Designing a minibinder against a bacterial DapH/DapD/GlmU-related protein

The chemical problem at this site was how to grip a surface with so few large side chains. Much of it consisted of glycine and alanine, which leave backbone exposed, with a tryptophan, some aliphatic residues and a few positive charges among them. A binder had to cover the nonpolar parts without burying polar groups that lacked a partner.

The target was a bacterial DapH/DapD/GlmU-related protein, possibly a single domain of it: MNIGSRTALGPGTKILTANHDLSDPLQRAGAVIHQGVTIGKGCWIGANVTILPGVTIADGSVIGAGAVITKDTPPHSLSAGVPAVKIKDLPR

The starting design was a 63-residue minibinder with three helices: SAERMRVDQLIDFRAADYIDQGLDRRIMRRVAEEVIEEYGLSPRQRRMAYDYAMMMGAAWENS

Predicted starting complex, target first:
């Protein structure tokens, strides 16, 4: 996991880096797979955000509190919700 | 709680408008005050807003 400079993380935010192989229909929680998370520079990540394995939070992202980040975020953008979606672009 | 989450979200959304100025404690206090006024927060919600804004401003300063 890597976090860029000038990035603020809110309390309770969870960064998840372990997942499970799903190929067995009789045991969906299969072998553990490790997938790193990258958080860029200059981000503002609100409280109690959940970031799923393998996600990149691009530079200049603002993440609203309580969001669940399931996919990479665009740079210089506000994202929020469950699952998170981009709400608007922010100035570079 | 859901109430605290809502207040924290309002702070984050407003802070986004100031991100190019830096989100230090001075700016985050202004953010809290604007959210309080705009949404007519109760005295308890006011405390939530200030607490979160000051904590996040300090985190930004230390980043």
């Amino acid at each position: 996991m890597n976090i860029g400079s000038r990035t603020a993380l809110g309390p309770g935010t969870k960064i998840l880096t372990a997942n499970h192989d799903l190929s067995d229909p009789l045991q969906r929680a299969g072998a553990v797979i490790h997938q790193g998370v990258t958080i860029g520079k200059g981000c503002w990540i609100g409280a109690n955000v959940t970031i799923l394995p393998g996600v990149t939070i691009a530079d200049g992202s603002v993440i609203g509190a309580g969001a669940v980040i399931t996919k990479d975020t665009p740079p210089h953008s506000l994202s929020a919700g469950v699952p998170a979606v981009k709400i608007k672009d922010l100035p570079r | 709680s859901a109430e605290r989450m809502r207040v924290d979200q309002l702070i984050d959304f407003r802070a986004a408008d100031y991100i190019d100025q830096g989100l230090d404690r001075r700016i985050m206090r202004r953010v809290a005050e604007e959210v309080i006024e705009e949404y007519g927060l109760s005295p308890r919600q006011r405390r939530m807003a200030y607490d979160y804004a000051m904590m996040m401003g300090a985190a930004w300063e230390n980043s």

All structures and binding effects described here came from prediction, and none was measured. Each round made one replacement in the template, meaning the best-ranked design at that point, and was judged against it.

Round 1. Tyrosine in place of the binder's Phe13 was predicted to destabilize the complex severely. Phe13, on helix 1, had rested against the target's Leu78 and Ala80, a nonpolar patch on the strands. The variant could not be docked with confidence, so its contacts were unknown. Tyrosine adds only a hydroxyl, which suggested that the patch had little room for a longer ring or no partner for a polar tip.

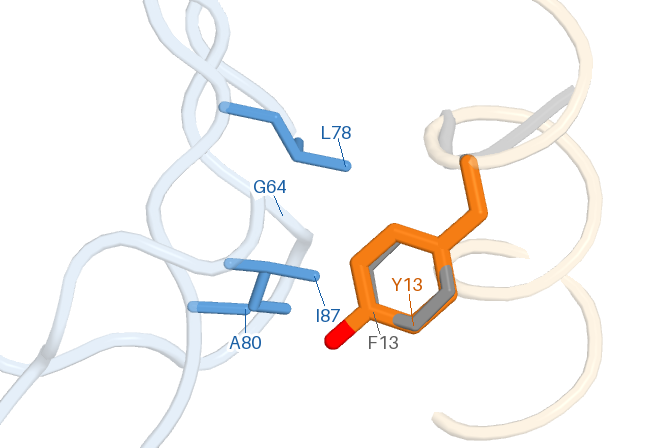
Tyrosine in place of Phe13, overlaid on the template's pose near target Leu78 and Ala80, with the old side chain gray, the new one orange and target residues blue. In every panel, a dashed line is a polar contact in that particular model; the text goes by what most predictions agree on, which may be fewer bonds.

Round 2. With leucine in place of Tyr52, on the binder's helix 3, the design ranked far worse. The tyrosine had lain against the target's Ala47 and hydrogen-bonded to its backbone. No reliable binding mode emerged for the variant. Leucine is shorter and its side chain cannot form hydrogen bonds, so it probably gave up both the reach and the polar anchor.

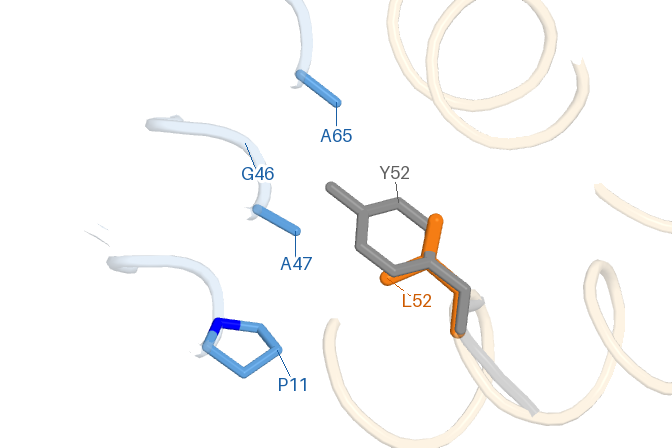
Leucine in place of Tyr52, laid onto the template's pose beside target Pro11, Gly46 and Ala47.

Round 3. Histidine in place of the binder's Trp60 was predicted to be very harmful. This tryptophan, near the end of helix 3, had contacted the target's Arg6 and Trp44, and a broad indole ring suits both an arginine and another aromatic. The variant's placement was uncertain, but a smaller, more polar ring presumably could not cover both neighbours.

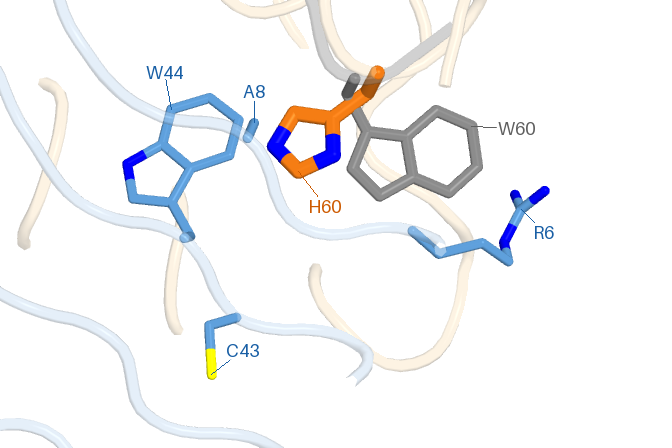
Histidine in place of Trp60, superimposed on the template's pose with target Arg6, Ala8 and Trp44.

Round 4. Putting tyrosine in place of Asp12, on helix 1, made the modelled interface deteriorate sharply. The aspartate had hydrogen-bonded to the target's Trp44 and to the backbone of Ala65, while fitting against Trp44 and Gly64. The prediction gave no dependable pose for the variant. A compact carboxylate can accept hydrogen bonds from two directions, and a bulky phenol likely could neither copy that geometry nor fit the space.

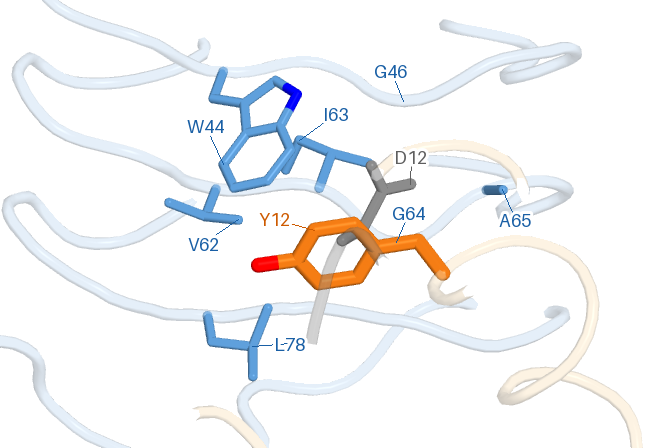
Tyrosine in place of Asp12, with target Trp44, Gly64 and Ala65 among the surrounding residues.

Round 5. Isoleucine in place of the binder's Gln9 ranked far below the template. The glutamine, on helix 1, had touched the target's Ala65 and formed a hydrogen bond with its backbone. Isoleucine cannot make that bond, and its branched shape may have sat badly against exposed backbone. Without a credible model of the complex, these explanations could not be separated.

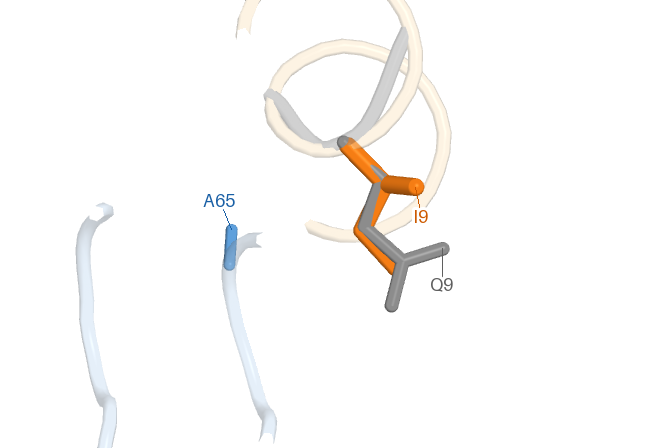
Isoleucine in place of Gln9, overlaid on the template's pose next to target Ala65.

Round 6. Asparagine in place of Asp20, on helix 1, was predicted to destabilize the complex greatly. The aspartate had only grazed the target's Pro91, and the variant found no convincing pose. The replacement kept the size and removed a negative charge, but so slight a contact did not explain the result.

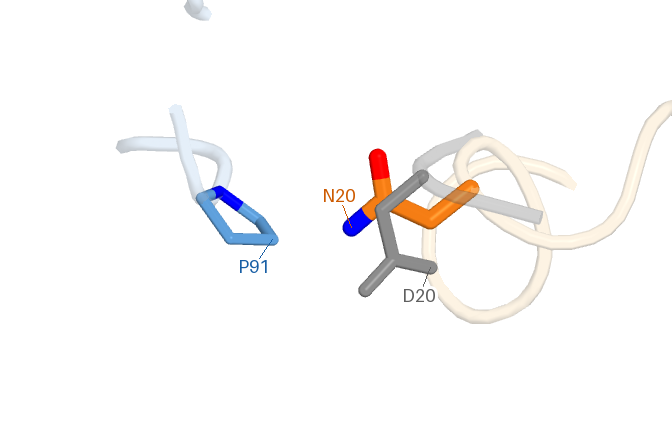
Asparagine in place of Asp20, shown with target Pro91.

Round 7. The ranking fell steeply with isoleucine in place of the binder's Met5. Near the start of helix 1, the methionine had spread across the target's Asn48, Ala65 and Gly66. How the variant would bind was unresolved. Both residues are hydrophobic, so shape was the likelier issue: methionine can bend along a shallow surface, whereas isoleucine is shorter and branches close to the backbone.

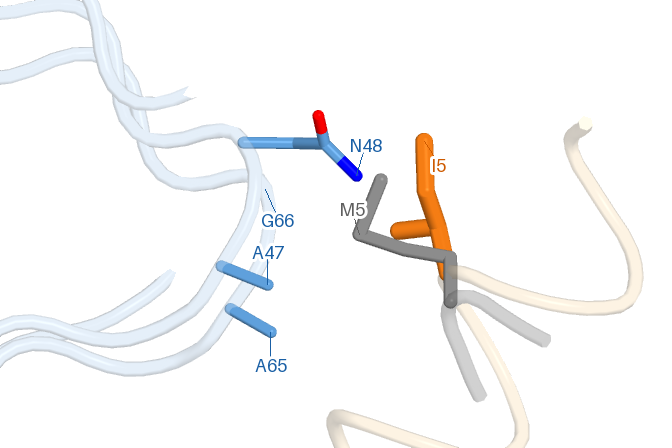
Isoleucine in place of Met5, near target Asn48, Ala65 and Gly66.

Round 8. Glycine in place of the binder's Asp8 was predicted to do substantial harm. The aspartate had made only marginal contact with the target's Ala47 and Ala65, and the variant could not be positioned reliably. Those contacts seemed too light to account for the loss. Glycine favors helices poorly, so it may instead have loosened helix 1, which carried much of the interface.

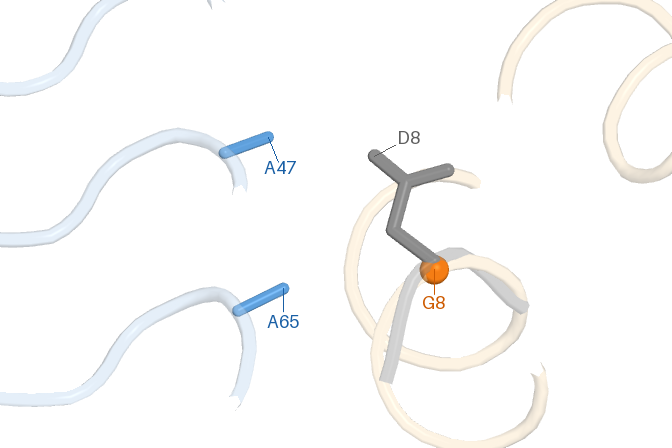
Glycine in place of Asp8, alongside target Ala47 and Ala65.

Round 9. With leucine in place of Met56, on helix 3, the modelled interface deteriorated badly. The methionine had reached the target's Leu9, Gly10 and Trp44, spanning two loops. No trustworthy arrangement was found for the variant. Leucine is similar in volume and just as nonpolar, which suggested that the position depended on methionine's slender, flexible chain.

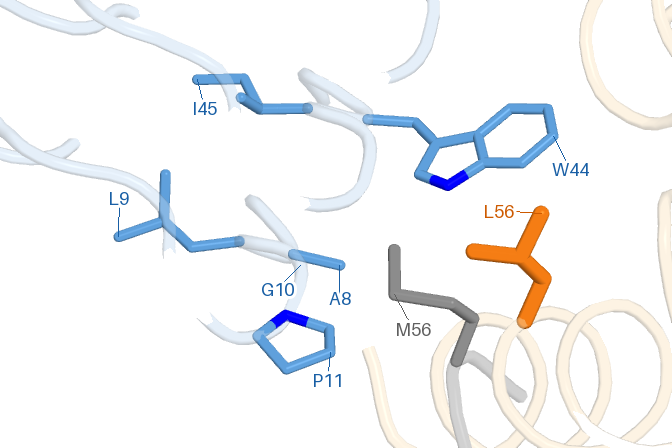
Leucine in place of Met56, with target Leu9, Gly10 and Trp44 among the residues drawn.

Round 10. Threonine in place of the binder's Gly57 ranked much worse. This helix 3 glycine had scarcely brushed the target's Trp44, and the variant's binding mode was uncertain, so the contacts offered little explanation. A branched side chain where there had been none may have crowded the binder's own helices.

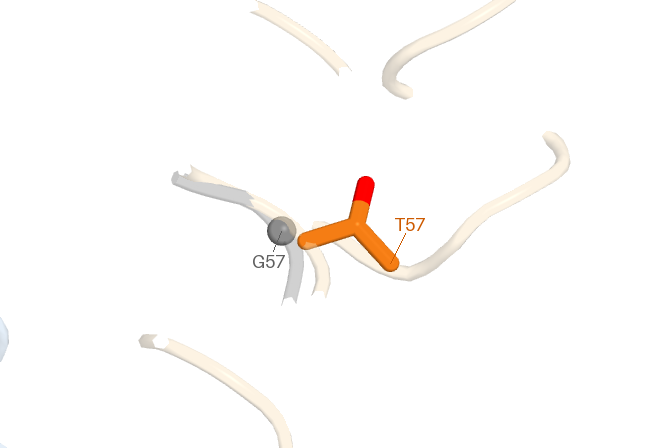
Threonine in place of Gly57, with no target residue near enough to be drawn.

Round 11. Tryptophan in place of the binder's Leu23 was predicted to be strongly destabilizing. The leucine sat in the loop after helix 1, one of several side chains surrounding the target's Trp44. The variant did not settle into a dependable pose. A second indole might have stacked there in principle, but it was probably too large for a space already shared with other binder residues.

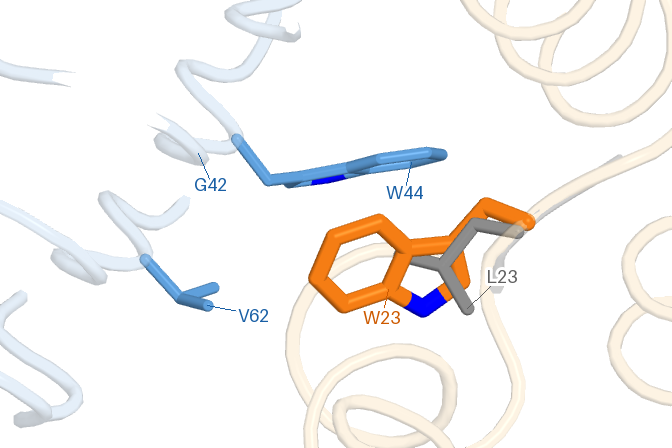
Tryptophan in place of Leu23, laid onto the template's pose near target Gly42, Trp44 and Val62.

Round 12. Glutamine in place of the binder's Tyr52 ranked far worse than the template, which was still the starting design. The tyrosine had both touched the target's Ala47 and bonded to its backbone, and the variant yielded no reliable complex to compare. Glutamine can form hydrogen bonds but lacks the ring. Together with round 2, this implied that neither polarity nor hydrophobicity sufficed, and that a rigid ring holding a hydroxyl at the right distance mattered.

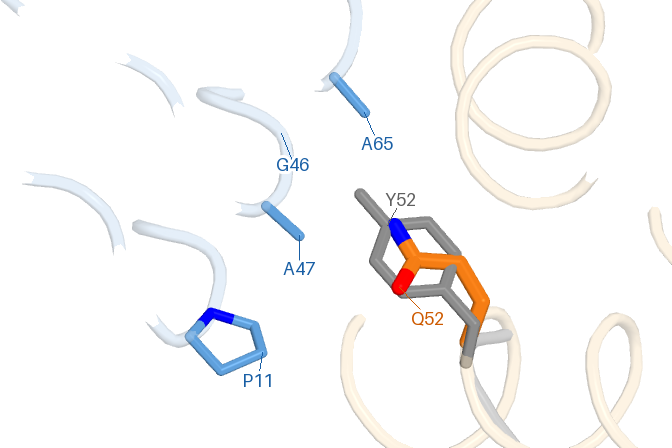
Glutamine in place of Tyr52, superimposed on the template's pose with target Pro11, Gly46 and Ala47.

Round 13. Glutamate in place of the binder's Arg44 was predicted to be helpful, and this variant became the template. Neither residue at this helix 3 position kept up any contact with the target, so the interface did not explain the gain. One possibility was a better-behaved helix, since a negative charge suits a helix's first turn and might have eased repulsion among the binder's nearby arginines.

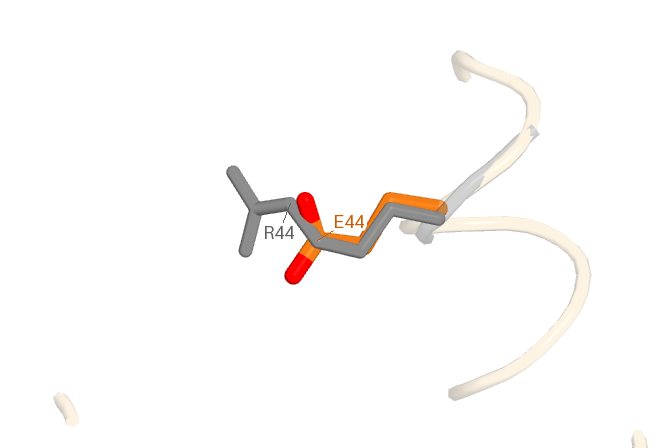
Glutamate in place of the binder's Arg44, with no target residue close enough to appear.

Round 14. Tyrosine in place of the binder's Asp8 was predicted to stabilize the complex, and it joined Glu44 in the template. Where the aspartate had only skimmed the target's Ala47 and Ala65, the tyrosine lay properly against Ala47. A flat ring plausibly covered that small nonpolar residue better than a carboxylate, without the helix penalty of glycine. The gain came despite losses nearby: the binder's Met5 left the target's Ala65 and Gly66, and its Gln9 lost the hydrogen bond to the Ala65 backbone. That bond was therefore dispensable here and might not have been the whole story in round 5.

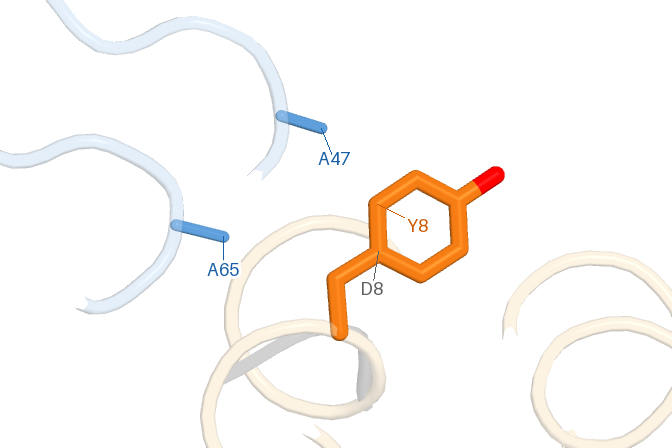
Tyrosine in place of Asp8, next to target Ala47 and Ala65.

Round 15. Phenylalanine in place of Ala15, on helix 1, ranked far worse than the updated template. Like the alanine, it contacted the target's Trp44, and the binder's Trp60 even gained contacts with the target's Ala8 and Gly42. The added contacts did not explain the drop, although the large ring may have strained the packing around Trp44.

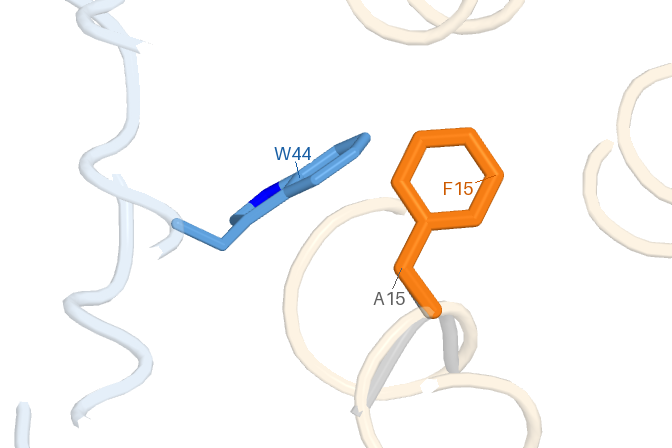
Phenylalanine in place of Ala15, beside target Trp44.

Round 16. Valine in place of the binder's Met56 was predicted to be highly harmful. The methionine had bridged the target's Leu9, Gly10 and Trp44, and the variant could not be placed with any assurance. Valine is shorter than the leucine of round 9 and less comfortable in a helix. Both results pointed to a need for a long, unbranched side chain.

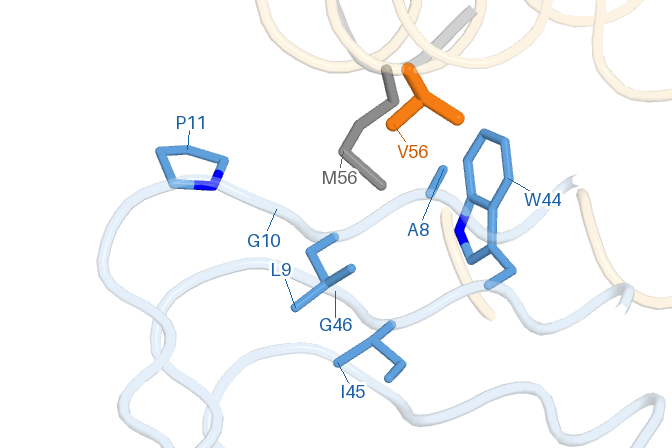
Valine in place of Met56, overlaid on the template's pose near target Leu9, Gly10 and Trp44.

Round 17. With tyrosine in place of Ala59, on helix 3, the design ranked worse. The alanine had lightly touched the target's Ala8. The tyrosine extended to Leu9 and Pro11 as well, but all of its contacts were glancing. It apparently added bulk without finding a surface to settle against.

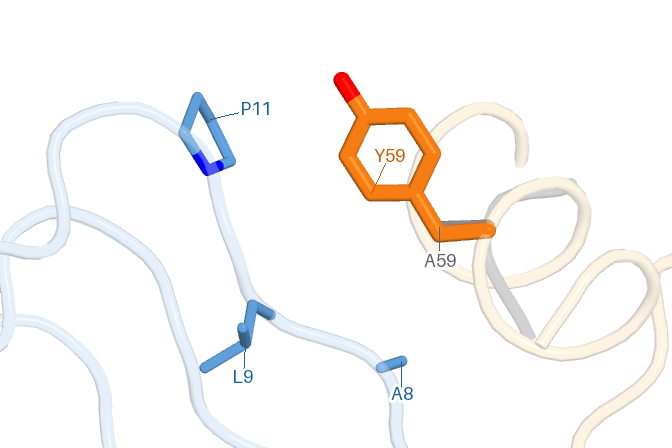
Tyrosine in place of Ala59, shown with target Ala8, Leu9 and Pro11.

Round 18. Tryptophan in place of the binder's Phe13 made the modelled interface deteriorate greatly. The indole kept the contacts with the target's Leu78 and Ala80 and added Ile87, while the binder's Gln9 regained its contact and backbone hydrogen bond with Ala65. However, the binder's Asp12 no longer nestled against the target's Trp44. The larger ring may have shifted helix 1, trading a central contact for peripheral ones. As with tyrosine in round 1, enlarging this ring was unfavorable.

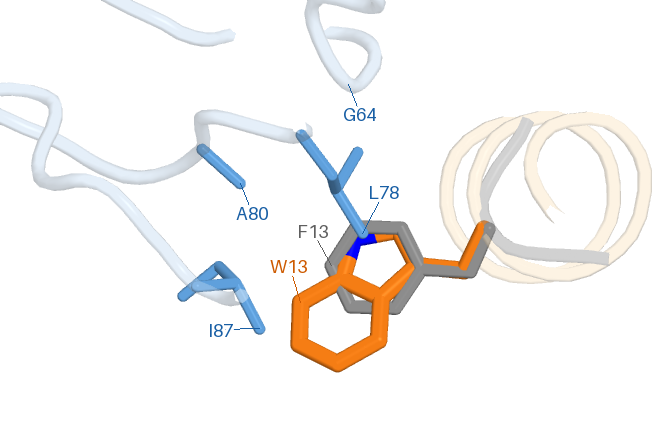
Tryptophan in place of Phe13, near target Leu78, Ala80 and Ile87.

The best design overall came from round 14, with glutamate in place of Arg44 and tyrosine in place of Asp8. It ranked far better than the starting design, and its interface was predicted with confidence.

Its sequence was: SAERMRVYQLIDFRAADYIDQGLDRRIMRRVAEEVIEEYGLSPEQRRMAYDYAMMMGAAWENS

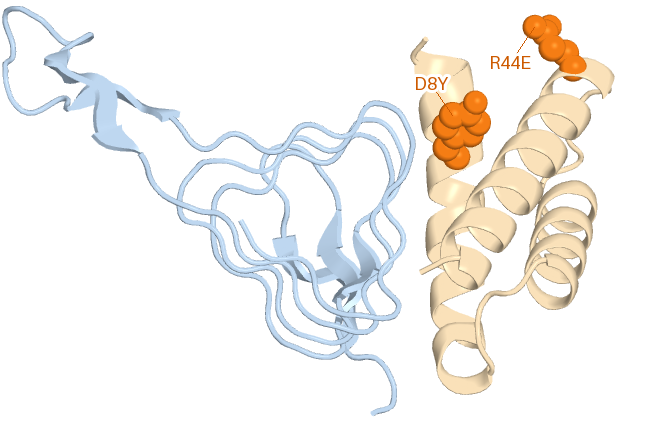
The whole final complex, with the target pale blue, the binder pale orange and the side chains that differ from the start as orange spheres.

Taken together, the predictions favored a binder that enclosed the target's Trp44 with closely fitted side chains. In the final model these were Asp12, Ala15, Leu23, Met28, Met56 and Trp60. The preferred chemistry was a compact hydrogen-bond acceptor at position 12, a small residue at 15, a medium aliphatic at 23, a long unbranched chain at 56 and a broad aromatic at 60 that also reached the target's Arg6.

Around that centre, the models favored binder tyrosines at 8 and 52 against the target's Ala47, the latter bonding to its backbone. They also preferred a flexible methionine at 5 by the target's Asn48 and a plain phenyl ring at 13 on its Leu78 and Ala80. The binder's Ala16 met the target's Val62, Leu78 and Leu90, and its Asp17 formed a salt bridge with Lys88, though neither position was varied. Gln9, Asp20 and Glu44 were preferred in the binder for reasons the final contacts did not reveal.

The predictions argued against extra bulk at binder positions 12, 13, 15, 23, 57 and 59, branched substitutes at 5, 9 and 56, and glycine at 8. On this surface, a close match in shape appeared to matter more than touching additional residues.